Scientist: The target is a DUF4440 domain-containing protein from Flavobacterium, with the sequence MRYLKFLFLGFFLMLSFNGNCQDKIVQQILDRLKAQQTCWNNGDLEGYLEFYAPLDSVRMIYSGGVVYGKNNIADFFKKYWPKERMGKLTMTDFVVEPLSKKDAFVSAKFSVEAPNGKNSSGQFSGIMRKINGLWYLYIDHSG

The starting binder is SYEEAMDDLIPQLMFASDESLAPQRELARKAMPILDALDSGEISGGDDIEAAEEELREYYEQIQELLRELEAQQ

Predicted starting complex, target first:
């Protein structure tokens, strides 16, 4: 019983001690992901798509393959996720792990409650990249 | 059209991790090159479009049968 209490205390102290600079980066990334989710939930697909990095190597990975480039990703979403199919996106269990000053791993659970009742849910993971002071989705994997 | 019917299934099947949908997801994956070819205009002309629609119909019906079987098991 006493050893368990010490283990919990030591664990909390280690997390606190390591976290101050990374906490700010983590919060910046969470704010970006939540703003993107808000765009989806407002039916704003163009706003949602602006969170993808403006790089030719940006990519979305899904069960059917990989889509490279922001314009190609936009075309893909416009075809399969038009406003009338977007519905309500919920994301939970966020993990944000900074890898450097400009790259971070992210993951979450997601679900979409679709207007036509053909709902979807799964895992999101990806790499966020800081470009010109803003965190963008550089690699987006859903599946 | 069966193109529209298949497009409507893509969000449910290809953006989900539910293993019970794996057989339907595989059928949808096989259908997607046909959907892409119709969208790009690579398949054009009435007879070729009709053949593509018939192939999509076969995928759609197989997916619907698998979905009905899965629902009946629950």
């Amino acid at each position: 019983m006493r050893y368990l209490k010490f283990l919990f205390l030591g664990f909390f102290l280690m997390l606190s001690f390591n976290g101050n600079c990374q906490d700010k980066i983590v919060q910046q990334i969470l704010d970006r992901l939540k703003a993107q989710q808000t765009c989806w939930n407002n039916g704003d697909l163009e706003g949602y798509l602006e969170f993808y990095a403006p790089l030719d190597s940006v990519r979305m990975i899904y069960s059917g393959g990989v889509v490279y480039g922001k314009n190609n990703i936009a075309d893909f979403f416009k075809k399969y996720w038009p406003k009338e199919r977007m519905g309500k996106l919920t994301m939970t269990d966020f993990v944000v792990e900074p890898l450097s000053k400009k790259d971070a791993f992210v993951s979450a659970k997601f679900s979409v409650e679709a207007p036509n009742g053909k709902n979807s849910s799964g895992q999101f993971s990806g790499i966020m990249r800081k470009i010109n002071g803003l965190w963008y989705l550089y690699i987006d994997h859903s599946g | 059209s069966y193109e529209e019917a298949m497009d409507d299934l893509i969000p449910q099947l290809m953006f989900a991790s539910d293993e019970s949908l794996a057989p339907q997801r595989e059928l949808a994956r096989k259908a997607m090159p046909i959907l892409d070819a119709l969208d790009s205009g690579e398949i054009s002309g009435g007879d070729d479009i009709e053949a593509a629609e018939e192939e999509l119909r076969e995928y759609y019906e197989q997916i619907q049968e698998l979905l009905r079987e899965l629902e009946a098991q629950q």

Colleague: All the structures and binding effects we discuss are computed, not measured.

Scientist: What do D8K, M14N and F15L do to the starting binder?

Colleague: Binder Asp8 forms salt bridges with target Arg85 and Lys118, Met14 lies against target Tyr62 and Ser63, and Phe15 sits among target Met60, Tyr62, Phe76 and Trp81. Predicted affinity decreases sharply, and no reliable pose emerges. Charge repulsion and lost hydrophobic contact could both contribute.

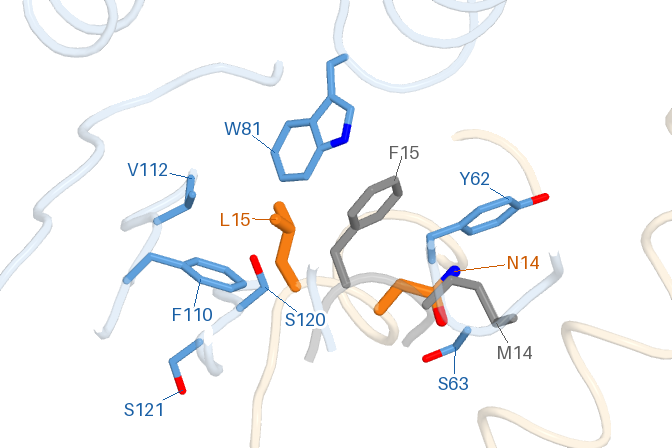
F15L and M14N are overlaid on the starting pose near target Tyr62, Ser63 and Trp81, with old side chains gray, new ones orange and target residues blue. These views use one predicted model apiece and draw its polar contacts as dashes; the discussion ignores those that don't recur across predictions.

Scientist: And P11F, Q12E and S17P?

Colleague: In the binder's first helix, Pro11 touches target Trp81 and Gln12 touches target Lys118. In the following loop, Ser17 makes a backbone hydrogen bond with target Ser121. The calculation strongly disfavors this design and cannot place it confidently. Proline lacks an amide hydrogen and restricts the backbone, so it might disturb that pairing.

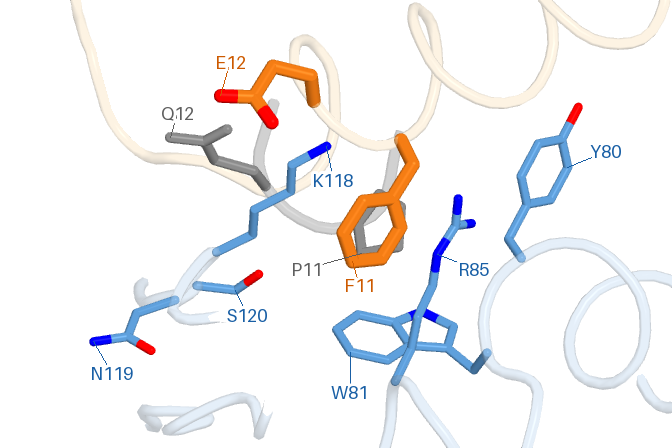
P11F and Q12E appear with target Trp81 and Lys118.

Scientist: What about D7G, P11D and F15Y?

Colleague: Binder Asp7 rests on target Tyr80, while Pro11 and Phe15 share target Trp81. Predicted affinity is far lower, with no dependable pose. Glycine may loosen the helix, and the other substitutions bring polar groups to a largely hydrophobic patch.

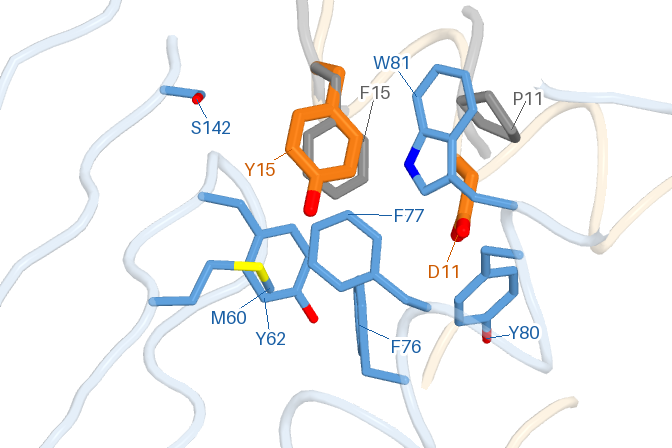
F15Y and P11D are superimposed on the starting pose beside target Phe76, Tyr80 and Trp81.

Scientist: How does a design with M14Q, F15W and A16S fare?

Colleague: Binder Met14 and Phe15 both meet target Tyr62, and loop residue Ala16 just grazes target Ser120 and Ser121. These substitutions are predicted to destabilize the complex severely. The geometry is unresolved, though tryptophan may be too bulky here.

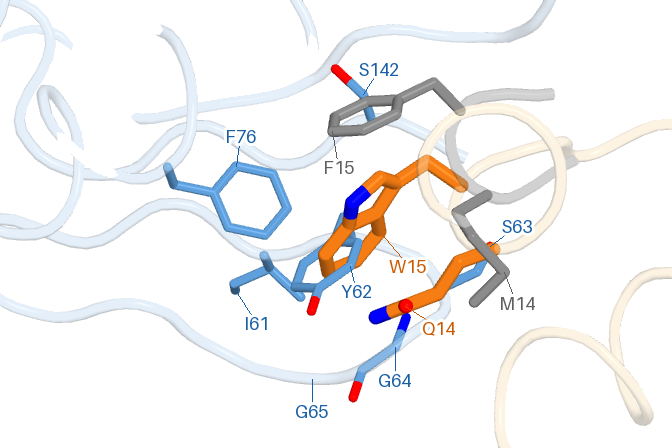
F15W and M14Q are laid onto the starting pose near target Tyr62, Ser63 and Phe76.

Scientist: Suppose we take E4D, F15I and A16R.

Colleague: Binder Glu4 only brushes target Arg85, Phe15 occupies the target's aromatic pocket, and Ala16 lies at its edge. Predicted affinity decreases greatly, leaving the binder's placement uncertain. Losing the ring or crowding the loop with arginine might be responsible.

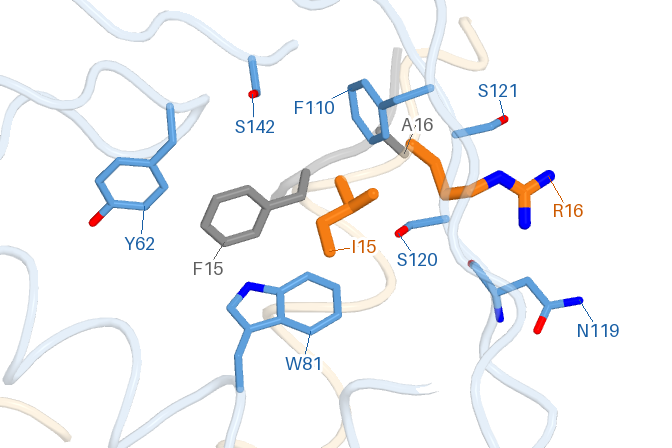
F15I and A16R are overlaid on the starting pose by target Trp81, Phe110 and Ser120.

Scientist: And F15I with D7E and Q12E?

Colleague: Besides the pocket residue, this changes binder Asp7, against target Tyr80, and Gln12, against target Lys118. It is predicted to be highly deleterious, again without a trustworthy pose. The recurrence of F15I makes it a suspect, but it is never tested alone.

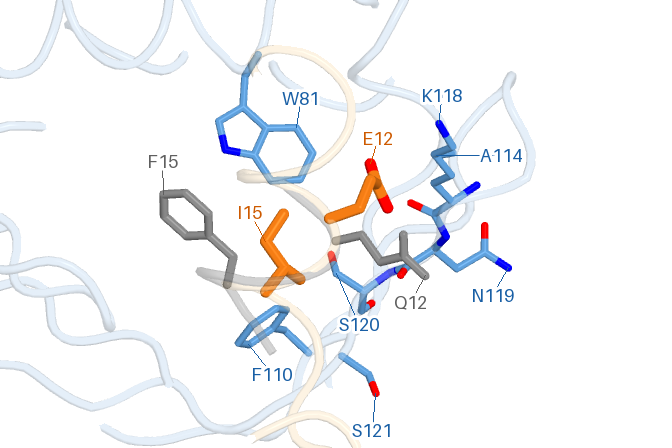
F15I and Q12E are shown on the starting pose with target Trp81, Phe110 and Lys118.

Scientist: What happens with P11M and M14Y?

Colleague: Binder Pro11 contacts target Trp81, and Met14 both touches target Ser63 and hydrogen-bonds to it through the backbone. Predicted affinity is much lower, and no clear arrangement emerges. Phe15 is intact, so the fit of the helix end probably matters too.

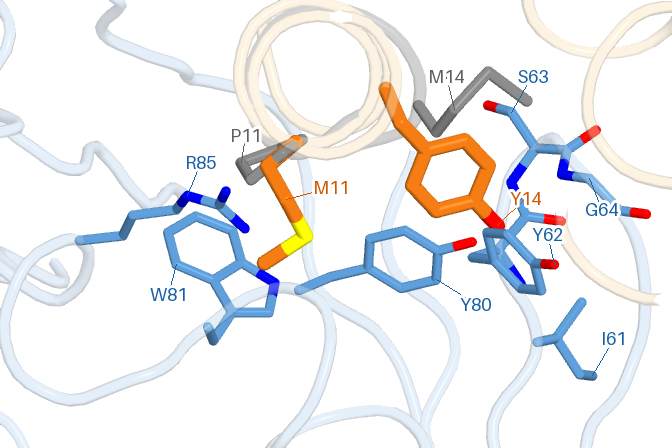
M14Y and P11M are placed on the starting pose near target Tyr62, Ser63 and Trp81.

Scientist: How about I10V and A16N?

Colleague: Binder Ile10 leans on target Tyr80, and Ala16 skims target Ser120 and Ser121. Predicted affinity increases greatly, making this the current lead. Val10 keeps the tyrosine contact, and Asn16 still touches the target only lightly. Binder Phe15 trades target Met60 for Phe110 and gains a backbone hydrogen bond to target Ser121. Pro11 gains one to target Ser120, while Met14 loses one to target Ser63. The loop may settle better against the target strand, but neither substitution can take sole credit.

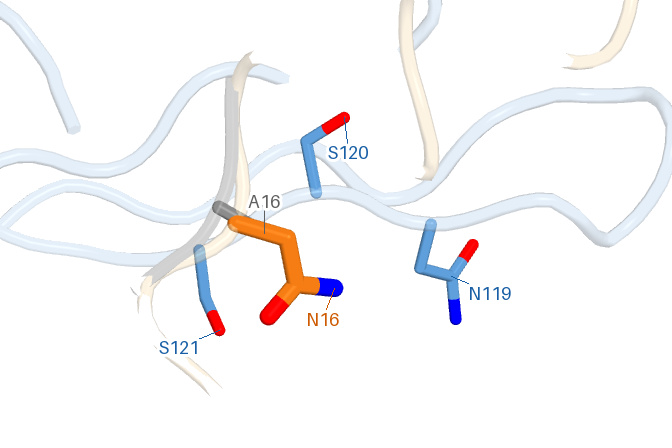
A16N is shown beside target Asn119, Ser120 and Ser121.

Scientist: Carrying both forward, what do S17P and G41D do?

Colleague: Binder Ser17 pairs with the backbone of target Ser121, whereas Gly41, in another loop, has no steady target contact. The design is strongly disfavored and has no reliable pose. Proline disrupting the pairing is plausible, although replacing glycine could also strain the binder's fold.

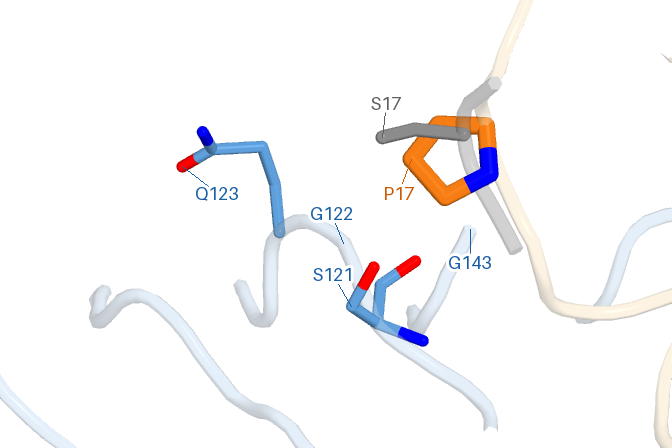
S17P is overlaid on the current lead's pose near target Ser121, Gly122 and Gln123.

Scientist: What about E3N, D8T and D36P?

Colleague: Binder Glu3 grazes target Lys79, Asp8 forms a salt bridge with target Arg85, and Asp36, in the second helix, hydrogen-bonds to target Tyr80. Predicted affinity decreases. Thr8 touches the arginine without pairing charges, Pro36 loses the tyrosine bond, and the backbone bonds to the target strand rearrange. Those losses, or a helix kinked by proline, could explain it.

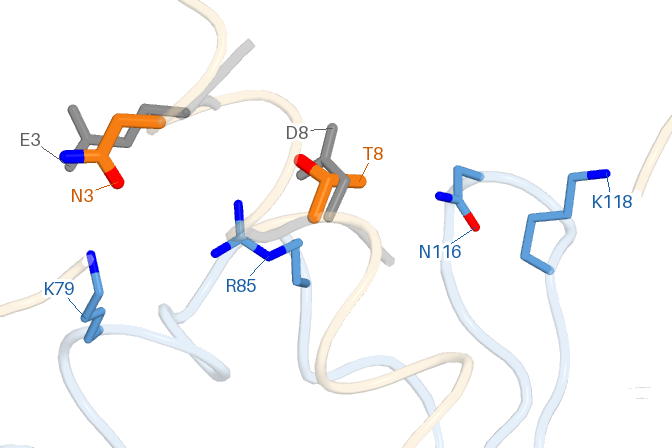
D8T and E3N appear with target Lys79 and Arg85.

Scientist: And D7I, Q12M and F15V?

Colleague: Binder Asp7 now scarcely reaches the target, Gln12 lies along target Lys118, and Phe15 fills the pocket. The combination is predicted to be neutral, so the current lead stays. Val15 keeps target Trp81, Phe110 and Ser142 but loses Tyr62 and Phe76. Meanwhile Ile7 settles against target Lys79 and Tyr80, and Met12 adds target Asn119. Extra packing along the helix may offset a less completely filled pocket.

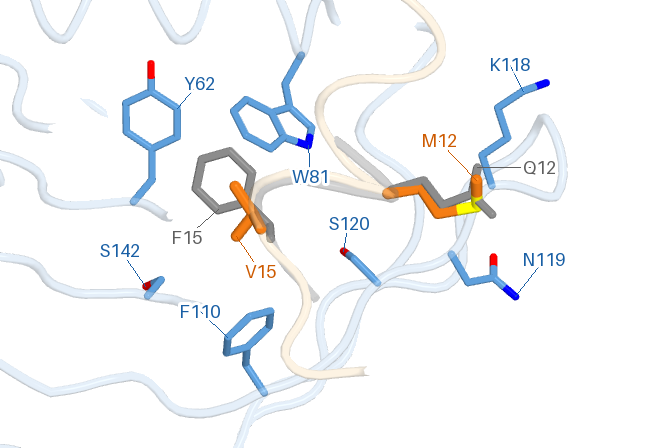
F15V and Q12M are shown with target Trp81, Phe110, Lys118 and Asn119.

Scientist: What do P11S and R25Q give?

Colleague: Binder Pro11 nestles against target Tyr80 and Trp81, and Arg25, in the second helix, touches target Ser63. Predicted affinity is far lower. Ser11 still reaches both rings, but Gln25 hardly meets the serine, and binder Phe15 loses target Phe110 and its bond to target Ser121. Proline's rigidity may help position the loop, though the arginine could matter as well.

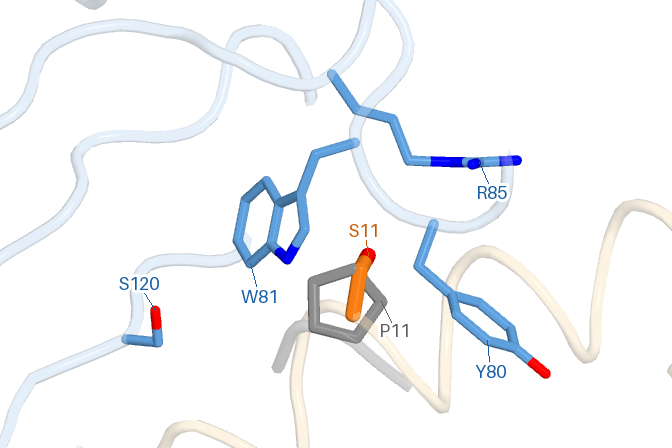
P11S is shown among target Tyr80, Trp81 and Ser120.

Scientist: How do D8E, N16H and M32L compare with the current lead?

Colleague: Binder Asp8 pairs with target Arg85, Asn16 skims the strand around target Ser120, and Met32, in the second helix, spans target Tyr62 and Tyr80. They are predicted to destabilize the complex greatly. Glu8 exchanges the salt bridge for a hydrogen bond to target Asn116, His16 touches target Ser120, and Leu32 swaps target Tyr80 for Gly64. Binder Leu9 and Arg25 also lose their contacts. Perhaps branched leucine cannot bridge the tyrosines as methionine does, but its effect is not isolated.

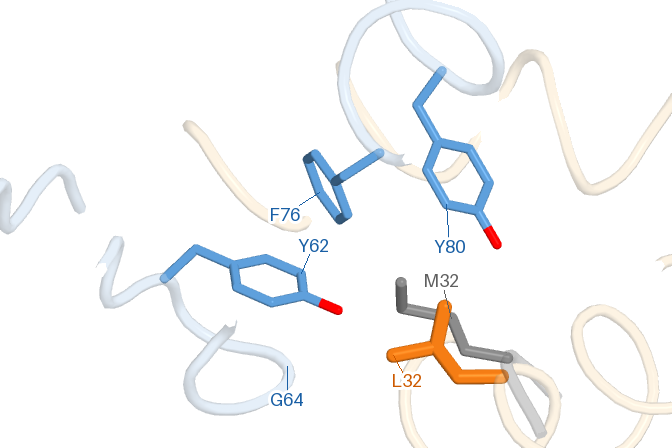
M32L appears with target Tyr62, Gly64, Phe76 and Tyr80.

Scientist: Consider P11F, Q12D and E42D.

Colleague: Binder Pro11 adjoins target Tyr80 and Trp81, Gln12 meets target Lys118, and loop residue Glu42 makes no lasting contact. The calculation heavily disfavors this design and yields no convincing pose. Phenylalanine may not fit the space proline occupies.

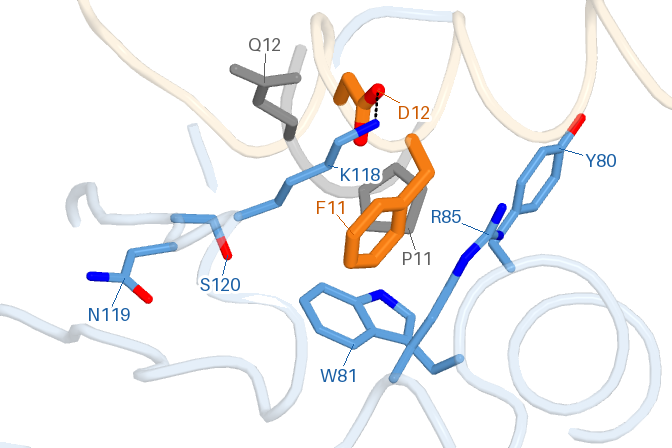
P11F and Q12D are drawn near target Tyr80, Trp81 and Lys118.

Scientist: What about D8N, F15Y and R25Y?

Colleague: Binder Asp8 pairs with target Arg85, Phe15 sits in the pocket, and Arg25 rests on target Ser63. Predicted affinity decreases steeply, and the binding geometry is uncertain. Burying a hydroxyl in the pocket could be costly, as could removing the charge opposite the target arginine.

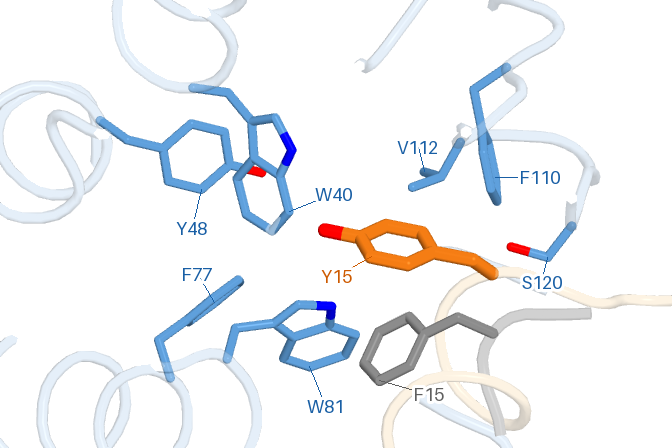
F15Y is shown with target Trp40, Tyr48, Trp81 and Phe110.

Scientist: And V10I, P11F and S17P?

Colleague: Binder Val10 and Pro11 both contact target Tyr80, and Ser17 bonds to target Ser121. This set is predicted to be very deleterious, with no settled pose. Isoleucine is compatible with the starting pose, so I suspect the other two more, as both recur in strongly disfavored designs.

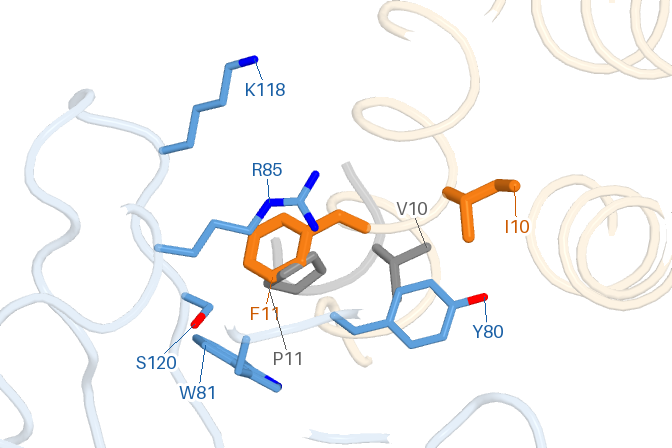
P11F and V10I appear beside target Tyr80 and Trp81.

Scientist: What happens with D7R, L9F and S17E?

Colleague: Binder Asp7 lightly brushes target Lys79, Tyr80 and Arg85, Leu9 touches target Lys118, and Ser17 holds target Ser121 through its backbone. Predicted affinity is higher, and this becomes the current lead. Glu17 keeps the backbone bond, lies against target Gly122 and hydrogen-bonds to target Gln123. Arg7 reaches target Tyr80, and Phe9 retains the lysine contact. In the second helix, Met32 gains target Phe76 and Asp36 forms a salt bridge with target Lys79. The longer side chains at 7 and 17 may help by extending the interface.

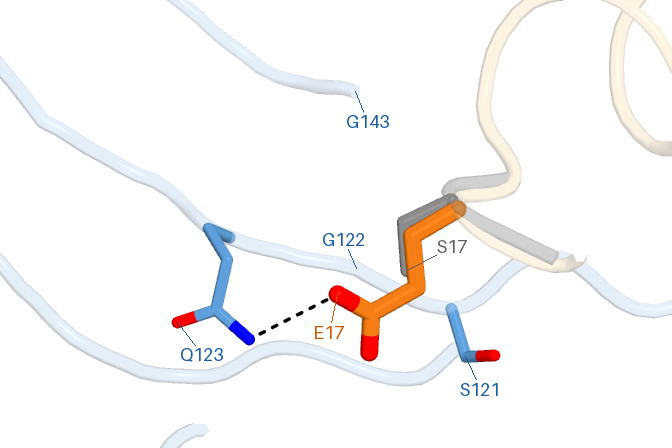
S17E is shown along target Ser121, Gly122 and Gln123.

Scientist: From there, what do R7L, D8E and F9L do?

Colleague: Binder Arg7 lies on target Tyr80, Asp8 forms a salt bridge with target Arg85, and both Asp8 and Phe9 touch target Lys118. The substitutions are predicted to stabilize the complex and are kept. Leu7 contacts target Lys79 and Tyr80. Glu8 gives up the salt bridge but still touches the arginine and hydrogen-bonds to target Asn116, as does binder Gln12. Leu9 has no steady partner, and Pro11 and Phe15 lose their backbone bonds to the target strand.

Leucine may suit a spot beside a tyrosine ring and positive charges better than arginine does. D8E also occurs in the strongly disfavored design with N16H and M32L, so that result may owe more to those two, or to the different background.

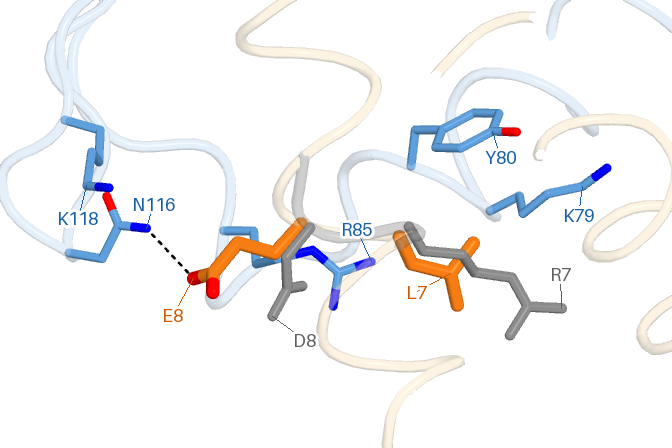
D8E and R7L appear with target Lys79, Tyr80, Arg85 and Asn116.

Scientist: Which design is best overall?

Colleague: That one, with predicted affinity far higher than the start's and a confidently modelled interface. It carries D7L, D8E, I10V, A16N and S17E, giving SYEEAMLELVPQLMFNEDESLAPQRELARKAMPILDALDSGEISGGDDIEAAEEELREYYEQIQELLRELEAQQ

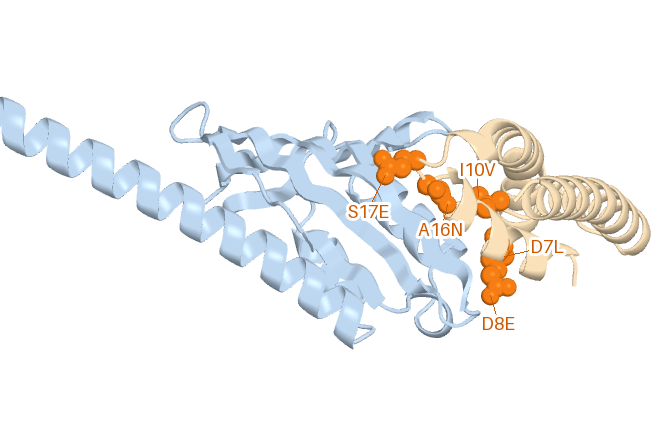
The final complex shows the target in pale blue and the binder in pale orange, with side chains that differ from the start as orange spheres.

Scientist: So what does this target want from a binder?

Colleague: The predictions favor a hydrophobic center, with binder Phe15 in the pocket lined by target Tyr62, Phe76, Trp81 and Phe110. Around it they favor compact Pro11 against target Trp81, flexible Met14 and Met32 on target Tyr62, and aliphatic Leu7 and Val10 on target Tyr80. At the edges they favor polar partners: binder Glu8 and Gln12 for target Asn116, Asp36 for target Lys79, and Asn16 and Glu17 along the target strand from Ser120 to Gln123.

They disfavor designs that replace binder Pro11 or Met14, put proline at 17 or 36, or place lysine at 8. Every design replacing Phe15 is strongly disfavored except the one with valine and added helix packing. Because the substitutions always come in groups, these preferences are firmer for the combinations than for any single residue.